# Substitutions in a nanobody against sigma 54 modulation factor

The target is sigma 54 modulation factor, or possibly one domain of it. All structures and binding effects here come from computer predictions, not measurements.

Target sequence: MQIEITGNVEITEGMVSFISHKMSKLERLHPSANYARVSVKVENDHQEVMAFIFDTSGKEVIAKAKGSDAYEATDRMVDVAARQLAKCGGKKGKGKGKVKIDFGE

Starting nanobody: QVQLVESGGGLVQAGGSLRLSCAASGFTAEYTIMHWYRQAPGKEREWVAAINLQEGFTHYADSVKGRFTISRDNAKNTVYLQMNSLKPEDTAVYYCNVRLYPSPESPTDYWGQGTQVTVSA

Predicted structure:
Amino acid sequence: MQIEITGNVEITEGMVSFISHKMSKLERLHPSANYARVSVKVENDHQEVMAFIFDTSGKEVIAKAKGSDAYEATDRMVDVAARQLAKCGGKKGKGKGKVKIDFGE
Amino acid sequence: QVQLVESGGGLVQAGGSLRLSCAASGFTAEYTIMHWYRQAPGKEREWVAAINLQEGFTHYADSVKGRFTISRDNAKNTVYLQMNSLKPEDTAVYYCNVRLYPSPESPTDYWGQGTQVTVSA
């Protein structure tokens, strides 16, 4: 999966590695997911991580979560994305399946 | 109400260029992804490109990467597809699409009527 990471704060190498690791777990479960755009936004009392995850057919999943820091927010965002990708259903690694787009909060 | 109107299609020789336009209204740009799809005769509709209206990031199908560019003009509420180095296999009806989320689990696709692109050898 190709991953682009942006934010309204400096994105450290540690944060890049953490996000990439968590996203690779999604790719393992959902091999059709081939591109993700991840944004990190710092707010006054929490951090927000949002991802647009595209499959090979151009359908996307939009996942957003909040946390006390970017690592917690990323973990929660990945859980949202995993549920949304599972709803696209069908077969993993075999047969025909399509990724449907759901947005979680 | 959502309205999508494509224009800019036509007949062009292989190696030529065309620019498609999609005038869009009836929705907000926040978290909105707009797409171009195409459908050749006798084939299933296939995705071509996507753009996020708020941030402007883009994604392309492998078959058009490096030749096609999706862009936006938020002041005009318009999305474009610049198609360069056109090939006969690019011949199709091109559709503008927006996918909206009236609820998080139920996306709704809206389509334009399509514009014909014909690439002659």

Residues are numbered sequentially along each chain, not by an antibody scheme.

The starting nanobody sits mainly against the target's strands. In CDR1, its Y31 touches target M50, I33 lies against F52, F54 and E60, and H35 hydrogen-bonds to E60. In CDR2, E55 forms a salt bridge with target R37, F57 rests on R37, F52 and F54, and H59 meets Y35 and F54. In CDR3, R99 pairs with target E60, Y101 contacts I62, and P104 touches F103. Framework W47 covers target S57 and G58.

## Design 1: I33S

Problem: What does I33S, in CDR1, do to the starting design?

Solution: It is predicted to bind much more weakly, and no reliable pose emerges. Isoleucine lies against target F52, F54 and E60. Small, polar serine probably leaves the two aromatic rings poorly covered.

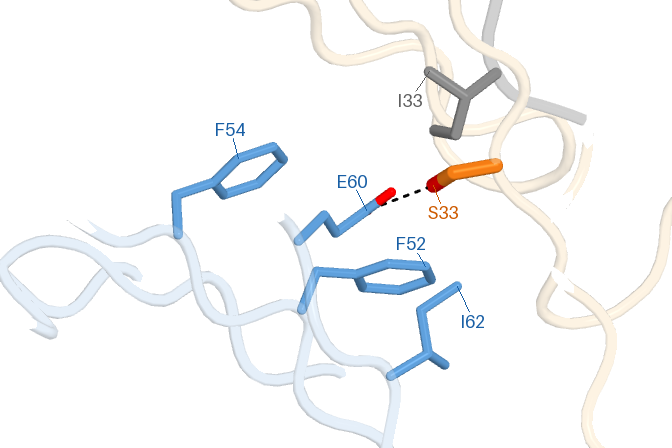
I33S near target F52, F54, E60 and I62, with the old side chain gray, the new one orange and target residues blue. Each close-up shows one of several predicted models, with close polar atoms joined by dashes; the text goes by what most predictions agree on, which may be fewer bonds.

## Design 2: F57Y

Problem: How does F57Y, which adds a hydroxyl in CDR2, compare with the start?

Solution: Predicted binding is far worse, with no dependable placement. The phenylalanine nestles against target R37, F52 and F54, where a hydroxyl may lack room or a hydrogen-bond partner.

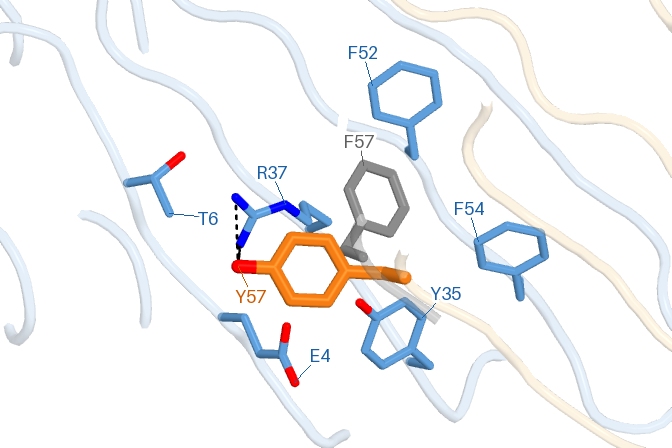
F57Y with target Y35, R37, F52 and F54.

## Design 3: Y101H

Problem: What follows from Y101H, in CDR3?

Solution: The nanobody is predicted to bind much worse and cannot be positioned with confidence. Tyrosine contacts target I62, and histidine's smaller, more polar ring probably suits that hydrocarbon side chain less well.

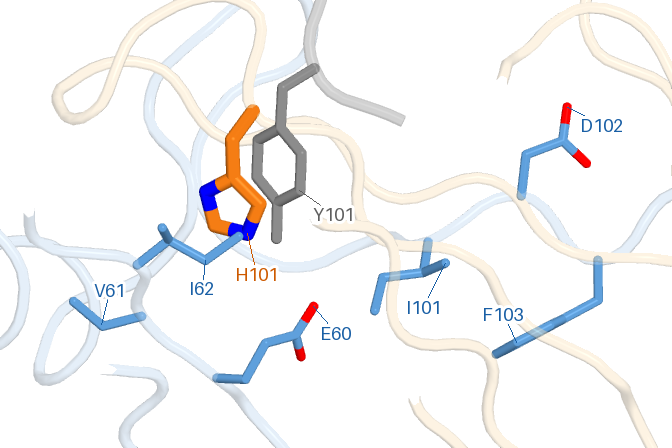
Y101H with target E60, V61, I62 and F103.

## Design 4: Y31E

Problem: Y31E puts a negative charge in CDR1. What is the effect?

Solution: Far weaker binding is predicted, without a trustworthy pose. Tyrosine rests on target M50, and a carboxylate is likely a poor partner for nonpolar methionine.

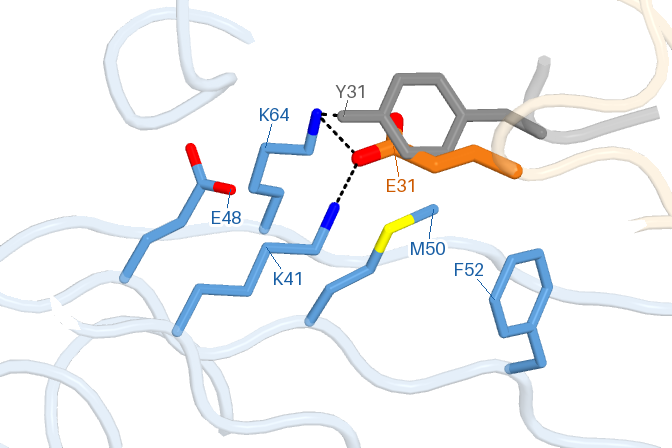
Y31E with target K41, E48, M50, F52 and K64.

## Design 5: Y31D

Problem: How does the shorter acid of Y31D fare?

Solution: This design is also predicted to bind much more weakly than the start, and its placement is uncertain. Aspartate, like glutamate, presumably cannot replace the ring's broad contact with target M50.

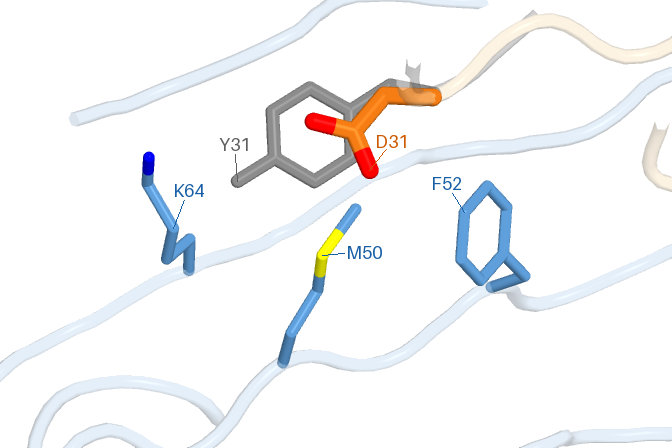
Y31D, overlaid on the earlier design's pose, with target M50, F52 and K64.

## Design 6: I33L

Problem: I33L keeps the side chain's size but moves its branch. What happens?

Solution: It is predicted to bind worse. Leucine keeps target F52, F54 and E60 and adds I62, but the pose shifts. Binder Y31 now reaches target K64, the P104 backbone hydrogen-bonds to Q84, and E105 forms a salt bridge with R83. These gains do not explain the decline, though leucine's shape may fit less well.

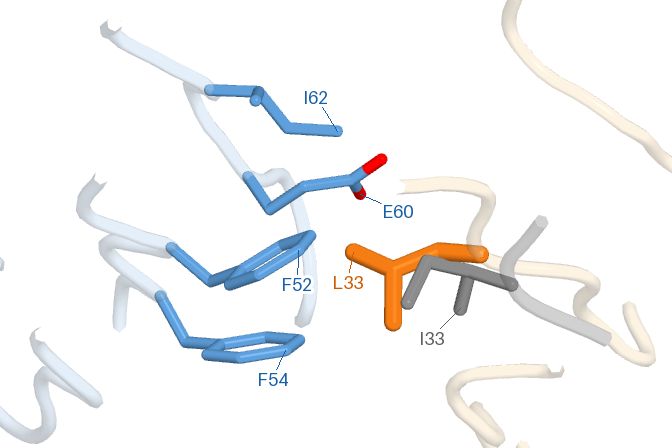
I33L with target F52, F54, E60 and I62.

## Design 7: Y31H

Problem: What does Y31H, exchanging one aromatic ring for another, do?

Solution: Binding is predicted to be far weaker, and no convincing pose is found. A ring alone seems insufficient against target M50, so tyrosine's size or hydroxyl may matter.

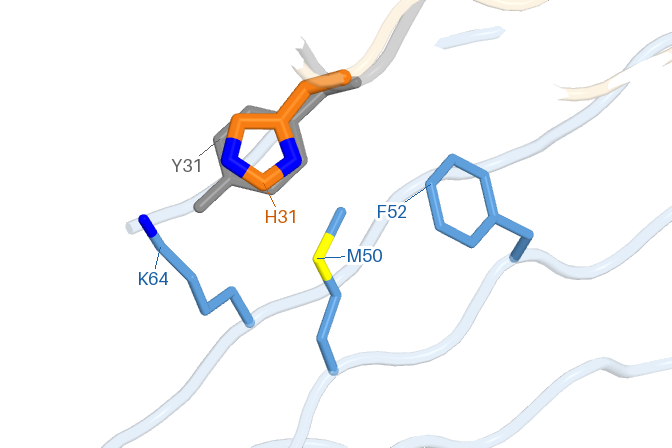
Y31H, overlaid on the earlier design's pose, with target M50, F52 and K64.

## Design 8: H35R

Problem: How does H35R, a positive charge at the end of CDR1, affect binding?

Solution: The design is predicted to bind much worse, with no reliable pose. Histidine hydrogen-bonds to target E60. Arginine could complement that acid, but it may be too long here, and binder R99 already supplies a positive partner.

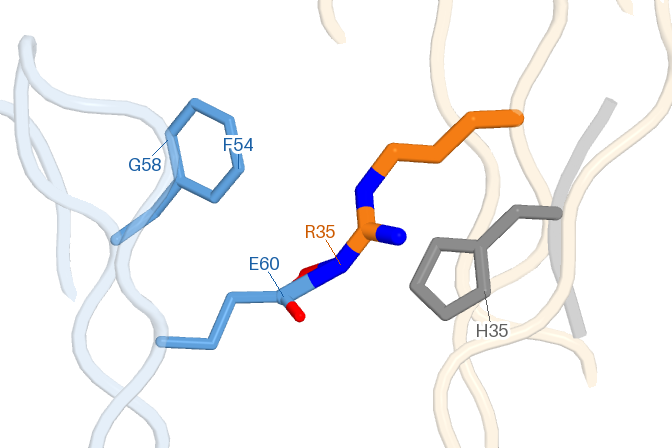
H35R with target F54, G58 and E60.

## Design 9: S103T

Problem: S103T adds a methyl group in CDR3. How does it compare with the start?

Solution: It is predicted to bind much more tightly and becomes the best design so far, so S103T is carried forward. Neither serine nor threonine touches the target consistently, but the pose shifts. The effect is probably indirect, perhaps because branched threonine favors a different loop shape.

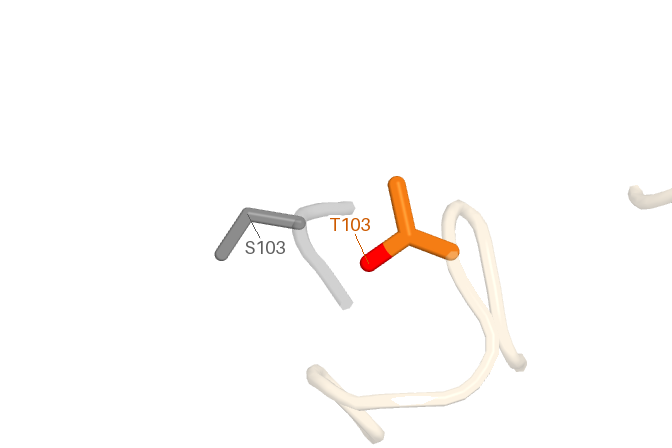
S103T, with the old binder overlaid on the new pose and no target residue near enough to draw.

## Design 10: I33L

Problem: What does I33L do alongside S103T?

Solution: Predicted binding is far worse than for the best design so far. Leucine touches the same target F52, F54 and E60, yet the nanobody moves. Binder H59 loses its hydrogen bond to target N34, R99 loses one to the G58 backbone, and W111 leaves F103. Isoleucine's shape seems to help seat the wider interface.

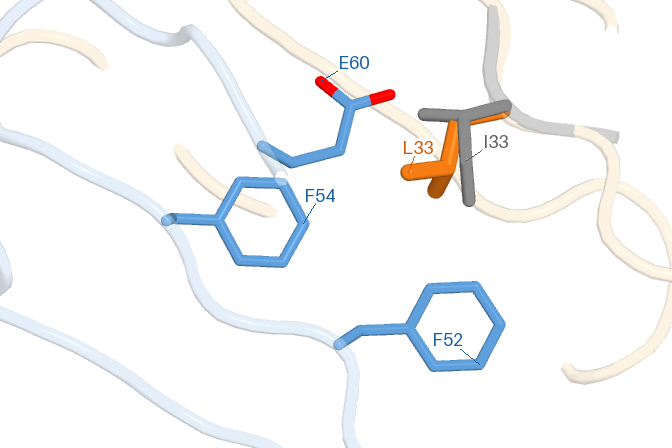
I33L, with the old binder overlaid on the new pose, beside target F52, F54 and E60.

## Design 11: F57Y

Problem: How does F57Y fare with S103T present?

Solution: Again the design is predicted to bind much more weakly, and it has no dependable pose. The site formed by target R37, F52 and F54 appears to prefer an unsubstituted ring in both backgrounds.

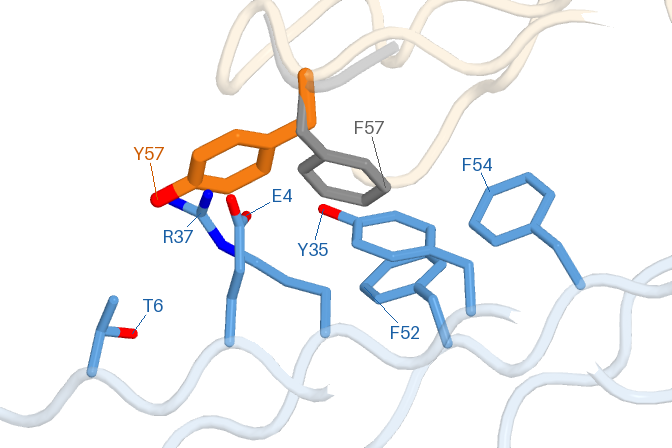
F57Y, overlaid on the earlier design's pose, with target Y35, R37, F52 and F54.

## Design 12: Y31I

Problem: What happens when Y31I adds an aliphatic side chain to the best design so far?

Solution: It is predicted to bind far worse and cannot be placed reliably. Here tyrosine spans target M50, F52 and I62 and hydrogen-bonds to K64. Isoleucine has neither its reach nor its polar tip, which suggests that hydrophobicity alone is not enough.

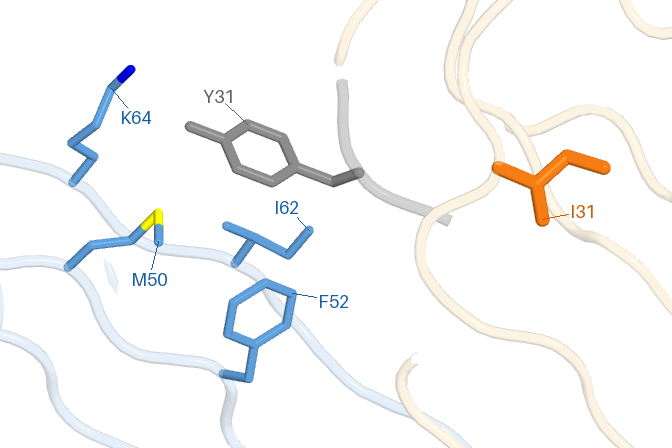
Y31I, overlaid on the earlier design's pose, with target M50, F52, I62 and K64.

## Design 13: P107M

Problem: P107M replaces a proline in CDR3. What is the result?

Solution: The nanobody is predicted to bind more tightly, making S103T+P107M the best design so far. Neither residue at 107 holds a lasting target contact, and binder W111 loses its contact with target F103. The contacts do not explain the gain, but removing proline may relax the loop.

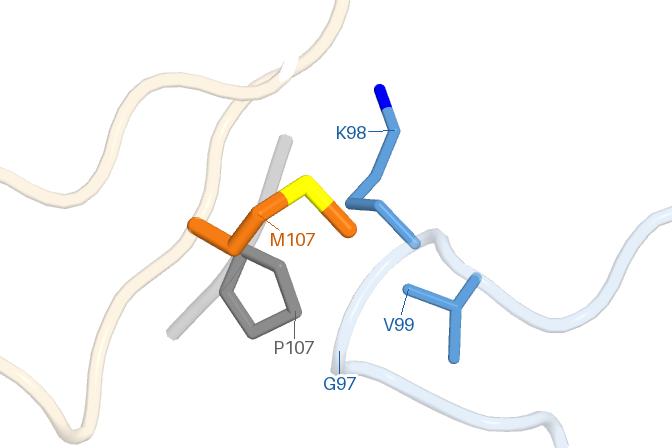
P107M with target G97, K98 and V99.

## Design 14: Y101H

Problem: What does Y101H do to S103T+P107M?

Solution: Much weaker binding is predicted. Histidine retains tyrosine's hydrogen bond to target E60 and its packing against E60 and I62. However, the pose shifts and binder P104 loses target I62, so the larger ring may help position the loop.

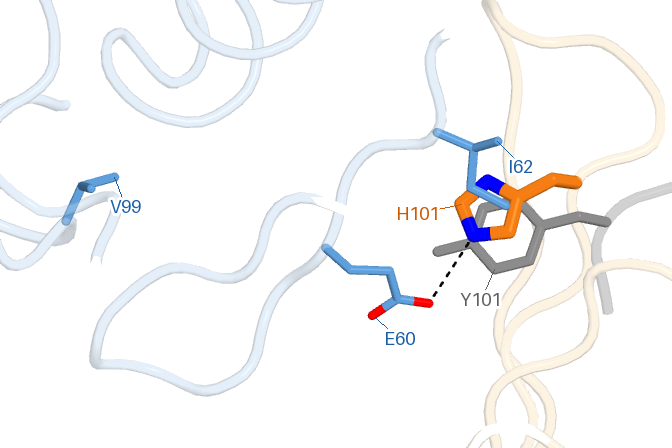
Y101H with target E60, I62 and V99.

## Design 15: M107S

Problem: How does M107S, a change to a small polar residue, compare with the best design so far?

Solution: It is predicted to bind about as well, and methionine stays. Serine likewise makes no consistent target contact, although binder Y101 gains a hydrogen bond to the backbone of target E60. This fits the idea that removing proline matters more than adding methionine.

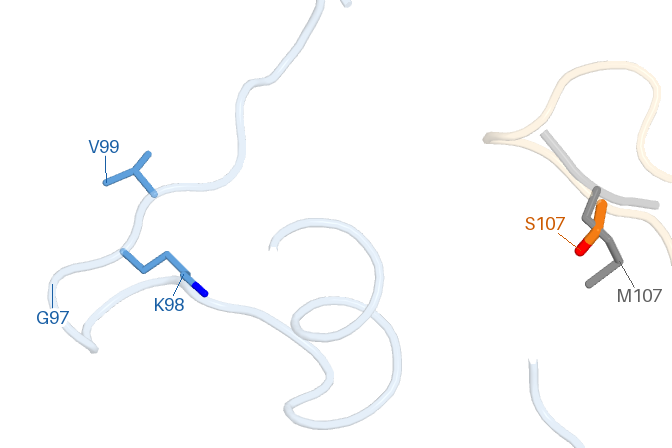
M107S with target G97, K98 and V99.

## Design 16: D109E

Problem: D109E lengthens an acidic side chain in CDR3. What follows?

Solution: Predicted binding is essentially unchanged, and aspartate is kept. Aspartate has no persistent target contact, while glutamate only grazes target G104, probably too lightly to matter.

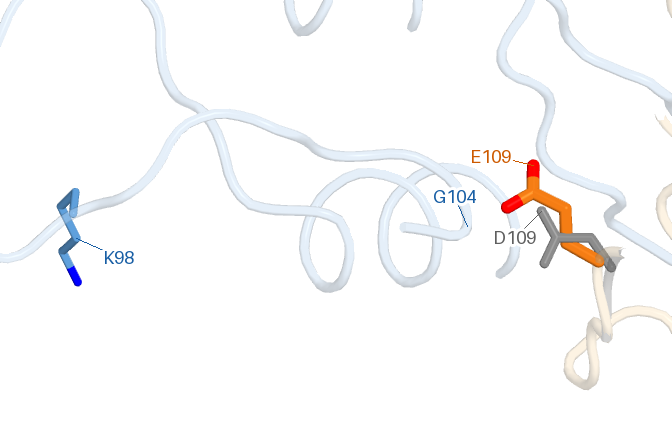
D109E with target K98 and G104.

## The final design

The best design overall is S103T+P107M. It is predicted to bind much more tightly than the start, with a confidently modelled interface.

Final nanobody: QVQLVESGGGLVQAGGSLRLSCAASGFTAEYTIMHWYRQAPGKEREWVAAINLQEGFTHYADSVKGRFTISRDNAKNTVYLQMNSLKPEDTAVYYCNVRLYPTPESMTDYWGQGTQVTVSA

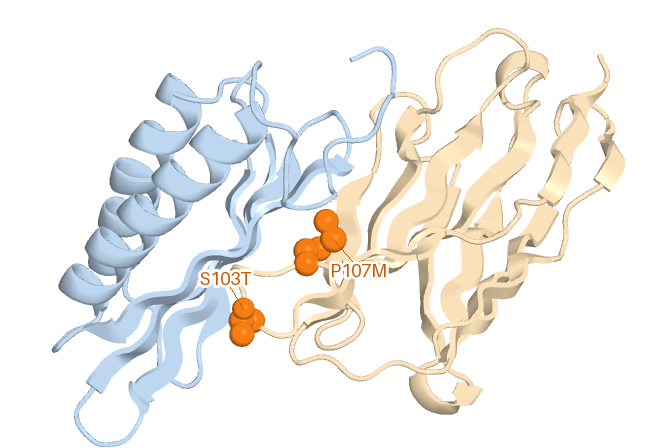
The final complex, with the target pale blue, the binder pale orange and the side chains that differ from the start as orange spheres.

## What this target wants from a binder

The predictions favor closely fitting nonpolar side chains over the target's strands. Target F52 and F54 suit isoleucine at binder position 33 and phenylalanine at 57. Tyrosine at 31 covers target M50, F52 and I62 while hydrogen-bonding to K64. Tyrosine at 101 bridges target E60 and I62.

Polar partners complete the modelled interface. Binder H35 and R99 engage target E60, E55 pairs with R37, and H59 hydrogen-bonds to N34, though only H35 among these was varied. In CDR3, the predictions favor threonine at 103 and methionine or serine over proline at 107, apparently through indirect effects. Either acid serves at 109.

They argue against acids, histidine or isoleucine at 31, serine or leucine at 33, arginine at 35, tyrosine at 57 and histidine at 101. At these contact positions, even a chemically similar substitution can weaken predicted binding sharply.